Mutations in an antibody Fv against HmoA

An arginine on a helix of the heme-degrading monooxygenase HmoA, from Actinomycetes, marks the site for this antibody Fv. Around it lie glutamates, an asparagine and nonpolar patches. All structures and binding effects here are predicted by a model, and none is an experimental result.

Target sequence: MILEVALIDIRPGEEEAFAAAYRKAHPIVRGTPGFRSIRMTRGVESPSRFVLLVEWDSVEAHLENFRASERFNEWRGLIGQYFAGPPLVEHFTDVPTDA

Starting Fv: VH: QVQLVQSGAEVKKPGASVKVSCKAFGYTSDAALIHWVRQAPGQGLEWVGWILLYTGKTNYAQKFQGRVTMTRDTSISTAYMELSRLRSDDTAVYYCARVPLTRPEEIIWGQGTMVTVSS VL: DIQMTQSPSSVSASVGDRVTIACRASESIFGFVNWYQQRPGKAPQLLIYATSFLASGVPSRFSGSGSGTDFTLTINSLQPEDFATYYCQQLYKAPSTFGGGTKLEIK

Backbone model:
């Protein structure tokens, strides 16, 4: 299981339009093979900053079934116009707490 | 700094095959596509296809379906494009380009490989 | 396939001029447009990605804009090193097609 973290800066004044576009677009991510969960969050200190959190079965599932697919193009086509700059996207694993 | 180095120029007869290599130096991730793009003399750029290094998944332009095969060997950081049943209008410079999937602005290009097909 | 129609095919301009190059897609491509500069005998180099974002090290005199099917590359205050051929590319659907190119020549 892998966590995708995307840091997304939105052009000031376009935050509500972005959130609306995300609500229409997120089923594209949810429908992807290997998807587990999705959560979009908005910055308290920086309200134009969003963090998208997606759990995948593996890095392979994210890369092959989503990023390298027409699903990604459709997703970015719906939400990408609001970006102030390129999102920062990386993958993370849990730091164990019971070892 | 990541750099792509391609194999040397090739001269082929019609009907033969060519295999072009694209080796990455300094690269640390297979989370990237290798695109292959060709340019006939005096002409524009034409997309041939891509390979995802992480899995080996490919996507080819329909024009090249059945004649092109893209492969990679991640243990030596090298991608390959093989084009078969060559004809004179396949004469072109063939470029590879590495596109990181999460940072596509970090695209880098190989120097190009001239393939000449002549009878 | 998505066709990318690039205009003009060539342009003559003087140092200091403003030059605009257009690219039109045969269907909506949602801002999945890159712009490249290619010098003679060299591989293309990325100038602009995702319609309007400058690639690293690209001077601010380059800018990109557009939406839907219509996209532009603008060079403000043309410099001697800008004489090259420019290509747009759509990255929305395979095959990832290029425009026909615009050769920028010194007047």
């Amino acid at each position: 299981m892998i966590l995708e973290v995307a840091l997304i800066d939105i052009r000031p004044g376009e935050e509500e339009a972005f959130a609306a576009a995300y609500r229409k677009a997120h089923p594209i991510v949810r429908g992807t093979p290997g998807f587990r969960s999705i959560r979009m969050t908005r910055g308290v200190e920086s309200p134009s900053r969003f963090v998208l959190l997606v759990e995948w079965d593996s890095v392979e599932a994210h890369l092959e079934n989503f990023r390298a697919s027409e699903r990604f193009n459709e997703w970015r086509g719906l939400i990408g116009q609001y970006f102030a700059g390129p999102p920062l996207v990386e993958h993370f694993t849990d730091v164990p707490t019971d070892a | 700094q990541v750099q792509l180095v391609q194999s040397g120029a090739e001269v082929k007869k019609p009907g033969a095959s060519v295999k072009v290599s694209c080796k990455a130096f300094g690269y640390t991730s297979d989370a990237a596509l290798i695109h292959w793009v060709r340019q006939a003399p005096g002409q524009g750029l034409e997309w041939v296809g891509w390979i995802l290094l992480y899995t080996g998944k490919t996507n080819y332009a329909q024009k090249f379906q059945g004649r092109v095969t893209m492969t990679r060997d991640t243990s030596i950081s090298t991608a390959y494009m093989e084009l078969s049943r060559l004809r004179s209008d396949d004469t072109a410079v063939y470029y590879c380009a590495r596109v990181p999937l999460t940072r596509p602005e970090e695209i880098i290009w190989g120097q190009g490989t001239m393939v000449t097909v002549s009878s | 396939d998505i066709q990318m129609t690039q205009s003009p095919s060539s342009v003559s301009a003087s140092v200091g001029d403003r030059v605009t190059i257009a690219c039109r897609a045969s269907e909506s491509i949602f801002g999945f447009v890159n712009w490249y500069q290619q010098r003679p005998g060299k591989a293309p180099q990325l100038l602009i990605y995702a319609t309007s974002f400058l690639a690293s090290g690209v001077p601010s005199r380059f800018s990109g804009s557009g939406s839907g099917t219509d996209f532009t590359l603008t060079i403000n205050s043309l410099q001697p090193e800008d004489f090259a051929t420019y290509y747009c590319q759509q990255l929305y659907k395979a095959p990832s097609t290029f425009g026909g190119g615009t050769k920028l020549e010194i007047k």

Numbering is sequential along each chain. Antibody residues are marked VH or VL, and unmarked residues belong to the target. Each design is compared with its parent, the best design so far.

The first design is VH Y54K with VL Y92L. In the parent, VH Y54 rests against V59, E60 and L63, while VL Y92 contacts N73 and hydrogen-bonds to it through the backbone. Computed binding goes down sharply. No reliable pose emerges, so the cause is uncertain, though lysine seems a poor cover for valine and leucine.

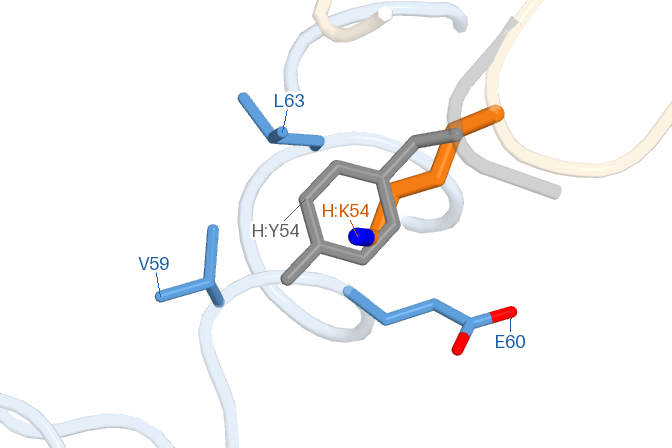
VH Y54K beside V59, E60 and L63, with the old side chain gray, the new one orange and target residues blue. Dashes in these pictures mark polar contacts in a single prediction; a bond that most other predictions lack is treated as absent in the text.

VH K57F with VL Y92H replaces a lysine lying against E64 and the same tyrosine at N73. The predicted loss is large. The pose is unresolved, but lost charge pairing or altered packing at N73 could contribute.

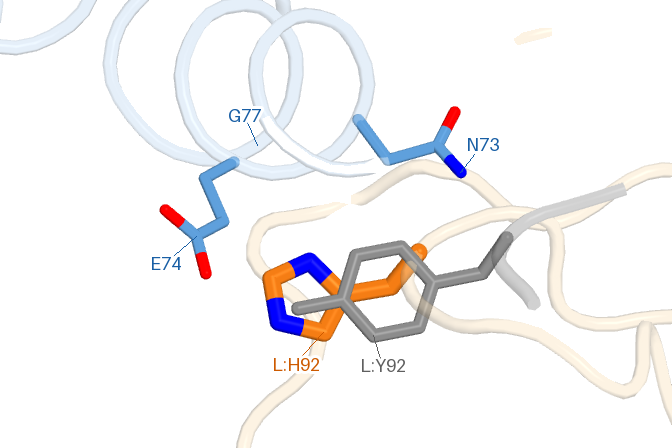
VL Y92H beside N73, E74 and G77.

VL F53Y/L91Y changes a phenylalanine covering the loop residues A84 and G85, and a leucine that grazes N73. The predicted effect is strongly negative. The model cannot place this Fv with confidence, perhaps because the added hydroxyl or the new ring lacks room.

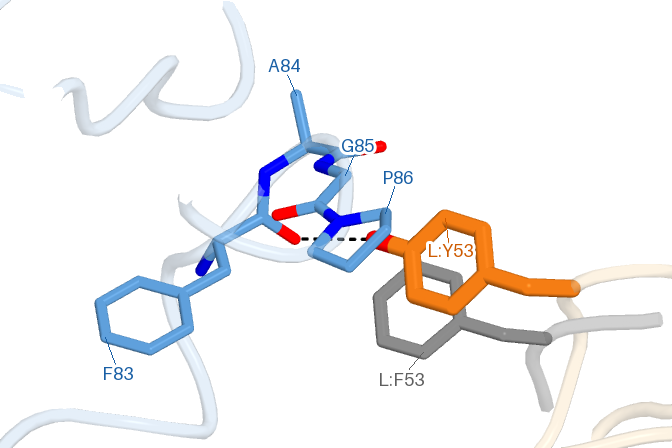
VL F53Y beside F83, A84, G85 and P86.

VH A31E with VL Y49D puts acids in place of an alanine touching L63 and a framework tyrosine lying on P86. The pair is expected to hurt binding. No dependable pose results, but burying charge against either nonpolar partner is probably costly.

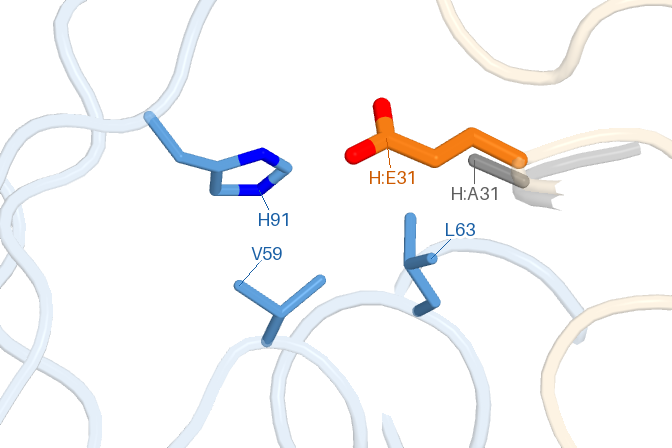
VH A31E near V59, L63 and H91.

VH T102I alters a CDR-H3 threonine that touches the strand residue V89. Computed binding stays about the same, and the parent is kept. The isoleucine contacts R67 as well as V89, its backbone hydrogen-bonds to R67, and VH L101 reaches A68. Meanwhile VH W50 leaves A68 and VH T55 loses its hydrogen bond to E64, so gains and losses may cancel.

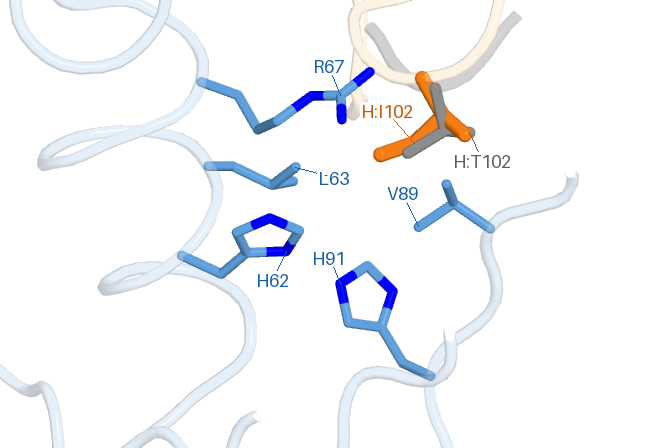
VH T102I among H62, L63, R67, V89 and H91.

VH Y54W with VL L91N enlarges the ring over V59, E60 and L63 and swaps the leucine near N73 for a polar residue. This is predicted to weaken binding greatly. With no trustworthy pose, the contacts offer no explanation.

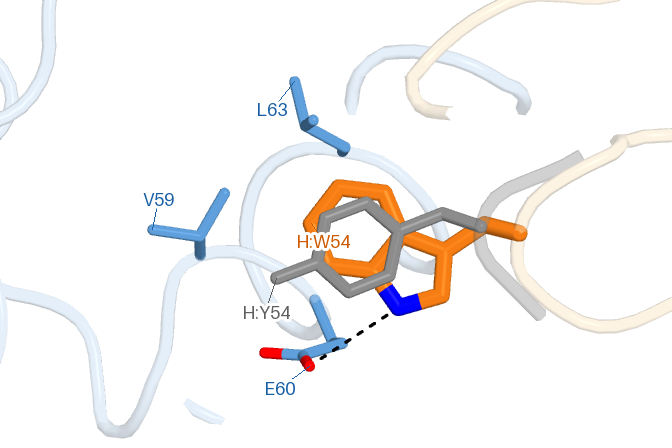
VH Y54W beside V59, E60 and L63.

VH T55Y/T102E changes two threonines. The first, in CDR-H2, lies against E60 and E64 and hydrogen-bonds to E64, while the second touches V89. A large predicted loss follows, and the pose is uncertain. Tyrosine may be too long to keep the hydrogen bond, and glutamate is probably a poor neighbor for valine.

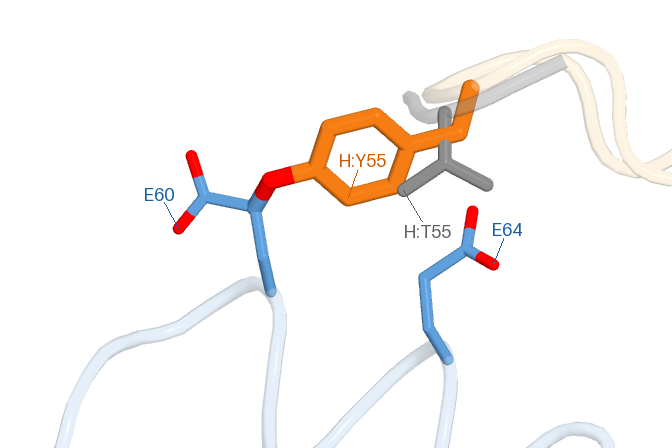
VH T55Y beside E60 and E64.

VH L52Y/E105I replaces a leucine resting on L63 and E64 and a glutamate that brushes P86. Computed binding goes down steeply. No convincing pose is found, so crowding of the helix by the new ring is only one possible cause.

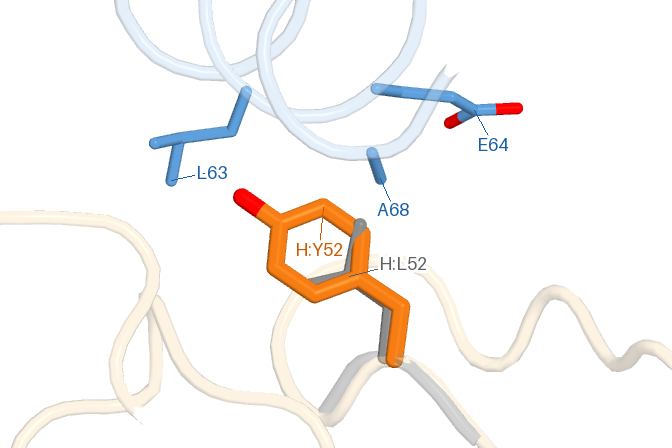
VH L52Y, laid onto the parent's pose, beside L63, E64 and A68.

VH L101P with VL L91D changes two leucines. The first contacts L63 and R67 and makes a backbone hydrogen bond to R67, and the second just reaches N73. The pair is expected to hurt binding badly. The pose is again unresolved. Proline restricts the backbone and might distort CDR-H3, though the new acid could also be responsible.

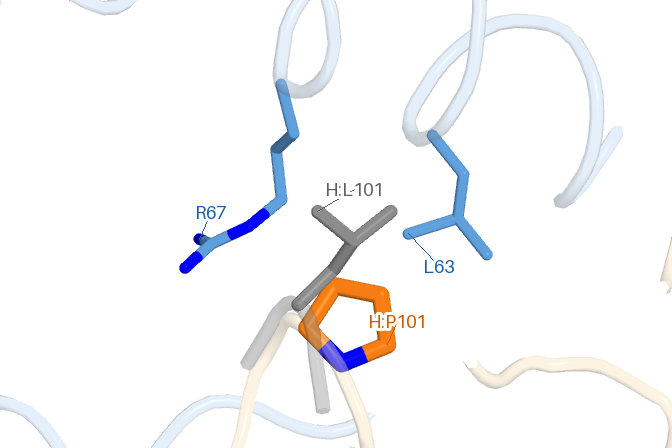
VH L101P beside L63 and R67.

VH T102L puts leucine in place of the threonine on V89. The predicted gain is large, and this design becomes the parent. Leucine contacts both V89 and R67, plausibly filling the space between the strand and the arginine's aliphatic stem. Isoleucine reaches the same partners without a predicted benefit, so nonpolar character alone is not the explanation. Leucine branches farther from the backbone, and that shape may fit better.

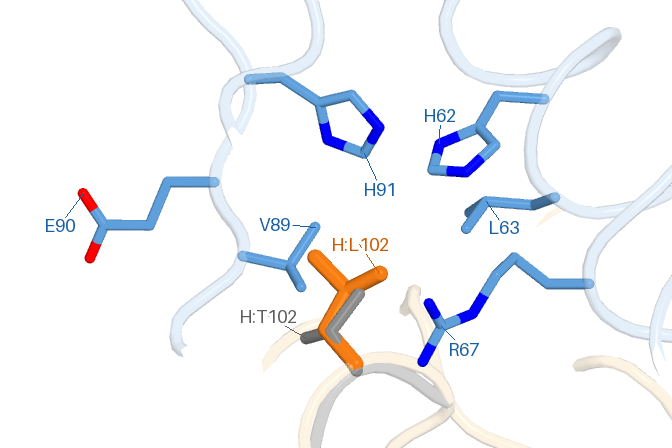
VH T102L among H62, L63, R67, V89, E90 and H91.

VH R103Y with VL F53S replaces an arginine that skims L88 and the phenylalanine over A84 and G85. The predicted effect is strongly negative. The tyrosine lies on L88 and V89 and hydrogen-bonds to the backbone of V89, but the serine makes no lasting contact, and VH W50 loses A68. Uncovering the loop may cost more than the new contacts repay.

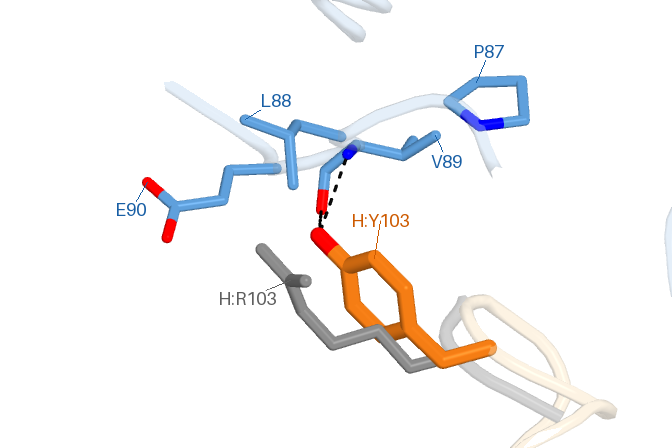
VH R103Y beside P87, L88, V89 and E90.

VH A31L with VL Y92A enlarges the alanine on L63 and trims the tyrosine that contacts and hydrogen-bonds to N73. Computed binding goes down a long way. The leucine still touches L63, but VH Y54 no longer does, and the new alanine scarcely reaches N73. Competition for L63, the lost hold on N73, or both could account for this.

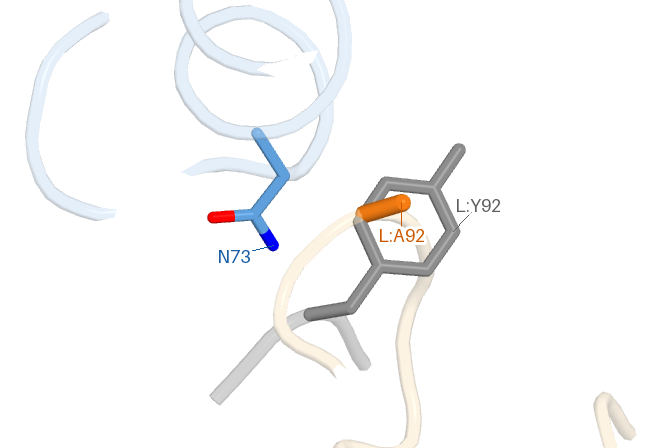
VL Y92A beside N73.

VH K57F, now on its own, removes the lysine next to E64. It is predicted to weaken binding. The ring keeps contact with E64, and VH L101 gains A68, so the likely cost is the missing positive charge beside the glutamate.

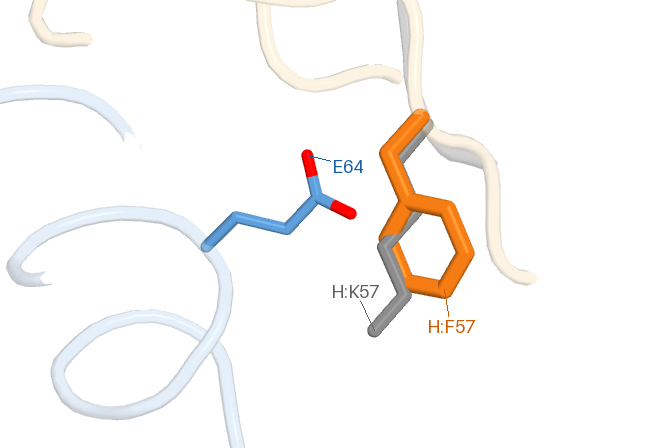
VH K57F beside E64.

VL G31H/S96Y places rings in CDR-L1 and CDR-L3, at two positions with no consistent target contact. Computed binding goes up, and both mutations pass into the parent. The histidine only grazes Q81 and the tyrosine only grazes N73, while VL F32 gains contact with G77. The benefit may be indirect, through the seating of these loops, and cannot be assigned to either mutation.

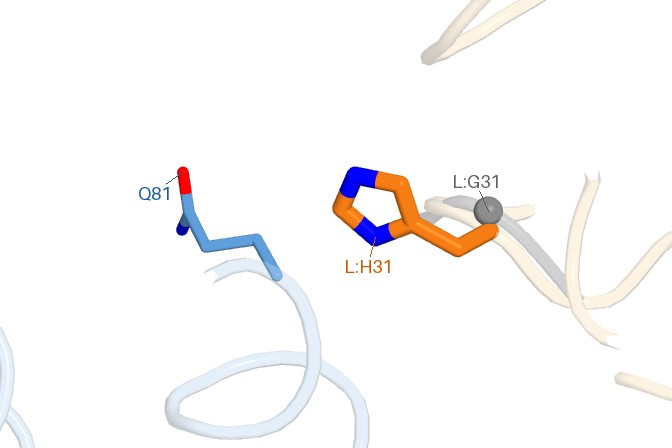
VL G31H near Q81.

VH L101A shortens the leucine that lies on L63 and R67 and hydrogen-bonds to R67 through its backbone. The predicted effect is about neutral, and the parent stays. Alanine loses the packing but keeps the hydrogen bond. VH L52 picks up L63 and the backbone of VH L102 bonds to R67, so the neighbors seem to compensate.

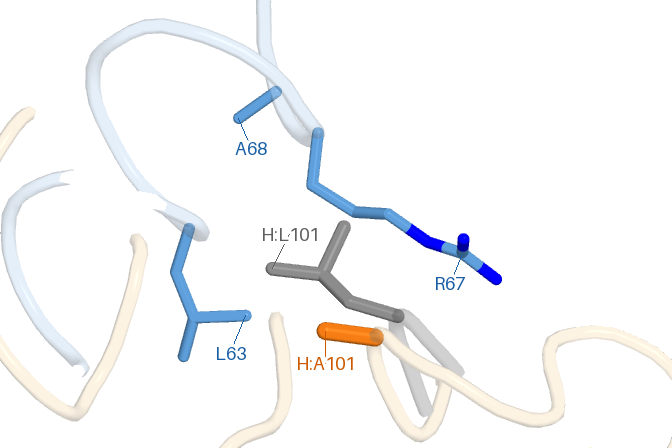
VH L101A beside L63, R67 and A68.

VH Y54L with VL F32L exchanges two rings for leucines, one over V59, E60 and L63 and the other over N73, R76 and G77. The pair is predicted to strengthen binding greatly and is kept. VH L54 retains E60 and L63, and VL L32 retains all of the ring's partners. Nearby, VL F30 reaches L78, VL H31 settles on G77, and VL Y92 hydrogen-bonds to E74. Smaller side chains may let the loops sit closer to the helices, though the share of each mutation is unknown.

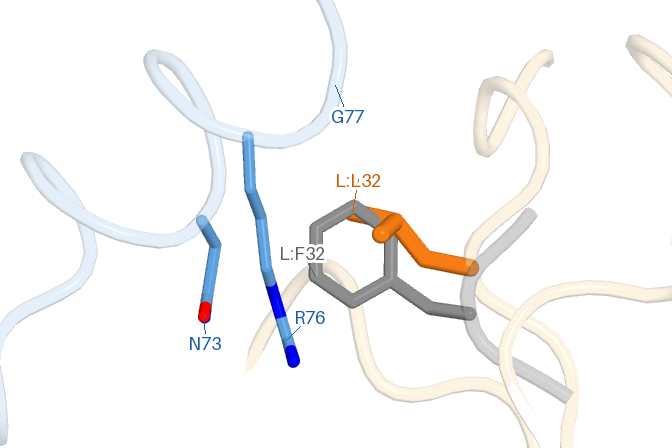
VL F32L beside N73, R76 and G77.

This design is the best overall. It carries VH Y54L/T102L and VL G31H/F32L/S96Y, has a confidently modelled interface, and shows a large predicted gain over the start.

Final Fv: VH: QVQLVQSGAEVKKPGASVKVSCKAFGYTSDAALIHWVRQAPGQGLEWVGWILLLTGKTNYAQKFQGRVTMTRDTSISTAYMELSRLRSDDTAVYYCARVPLLRPEEIIWGQGTMVTVSS VL: DIQMTQSPSSVSASVGDRVTIACRASESIFHLVNWYQQRPGKAPQLLIYATSFLASGVPSRFSGSGSGTDFTLTINSLQPEDFATYYCQQLYKAPYTFGGGTKLEIK

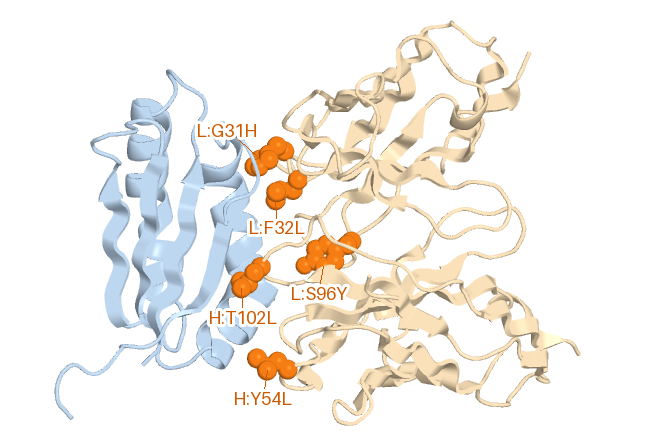
The final complex, with the target pale blue, the Fv pale orange and side chains that differ from the start as orange spheres.

The predictions favor a binder whose CDR-H3 backbone hydrogen-bonds to R67 at VH 101 and VH 102. Leucine at VH 102, which in the final complex lies against L63, V89 and H91, gives the only predicted gain isolated to one mutation, whereas VH 101 accepts leucine or alanine. Lysine is preferred to phenylalanine at VH 57, beside E64. Leucines at VH 54 and VL 32 are favored as a pair, as are VL H31 and VL Y96.

Less directly, since the evidence comes from paired mutations, the predictions favor keeping VL Y92 at N73 and E74, and the rings of VL F53 and VL Y49 over the loop from A84 to P86. With the same caution, they argue against charges facing L63, V89 or P86, bulkier rings in CDR-H2, and proline at VH 101.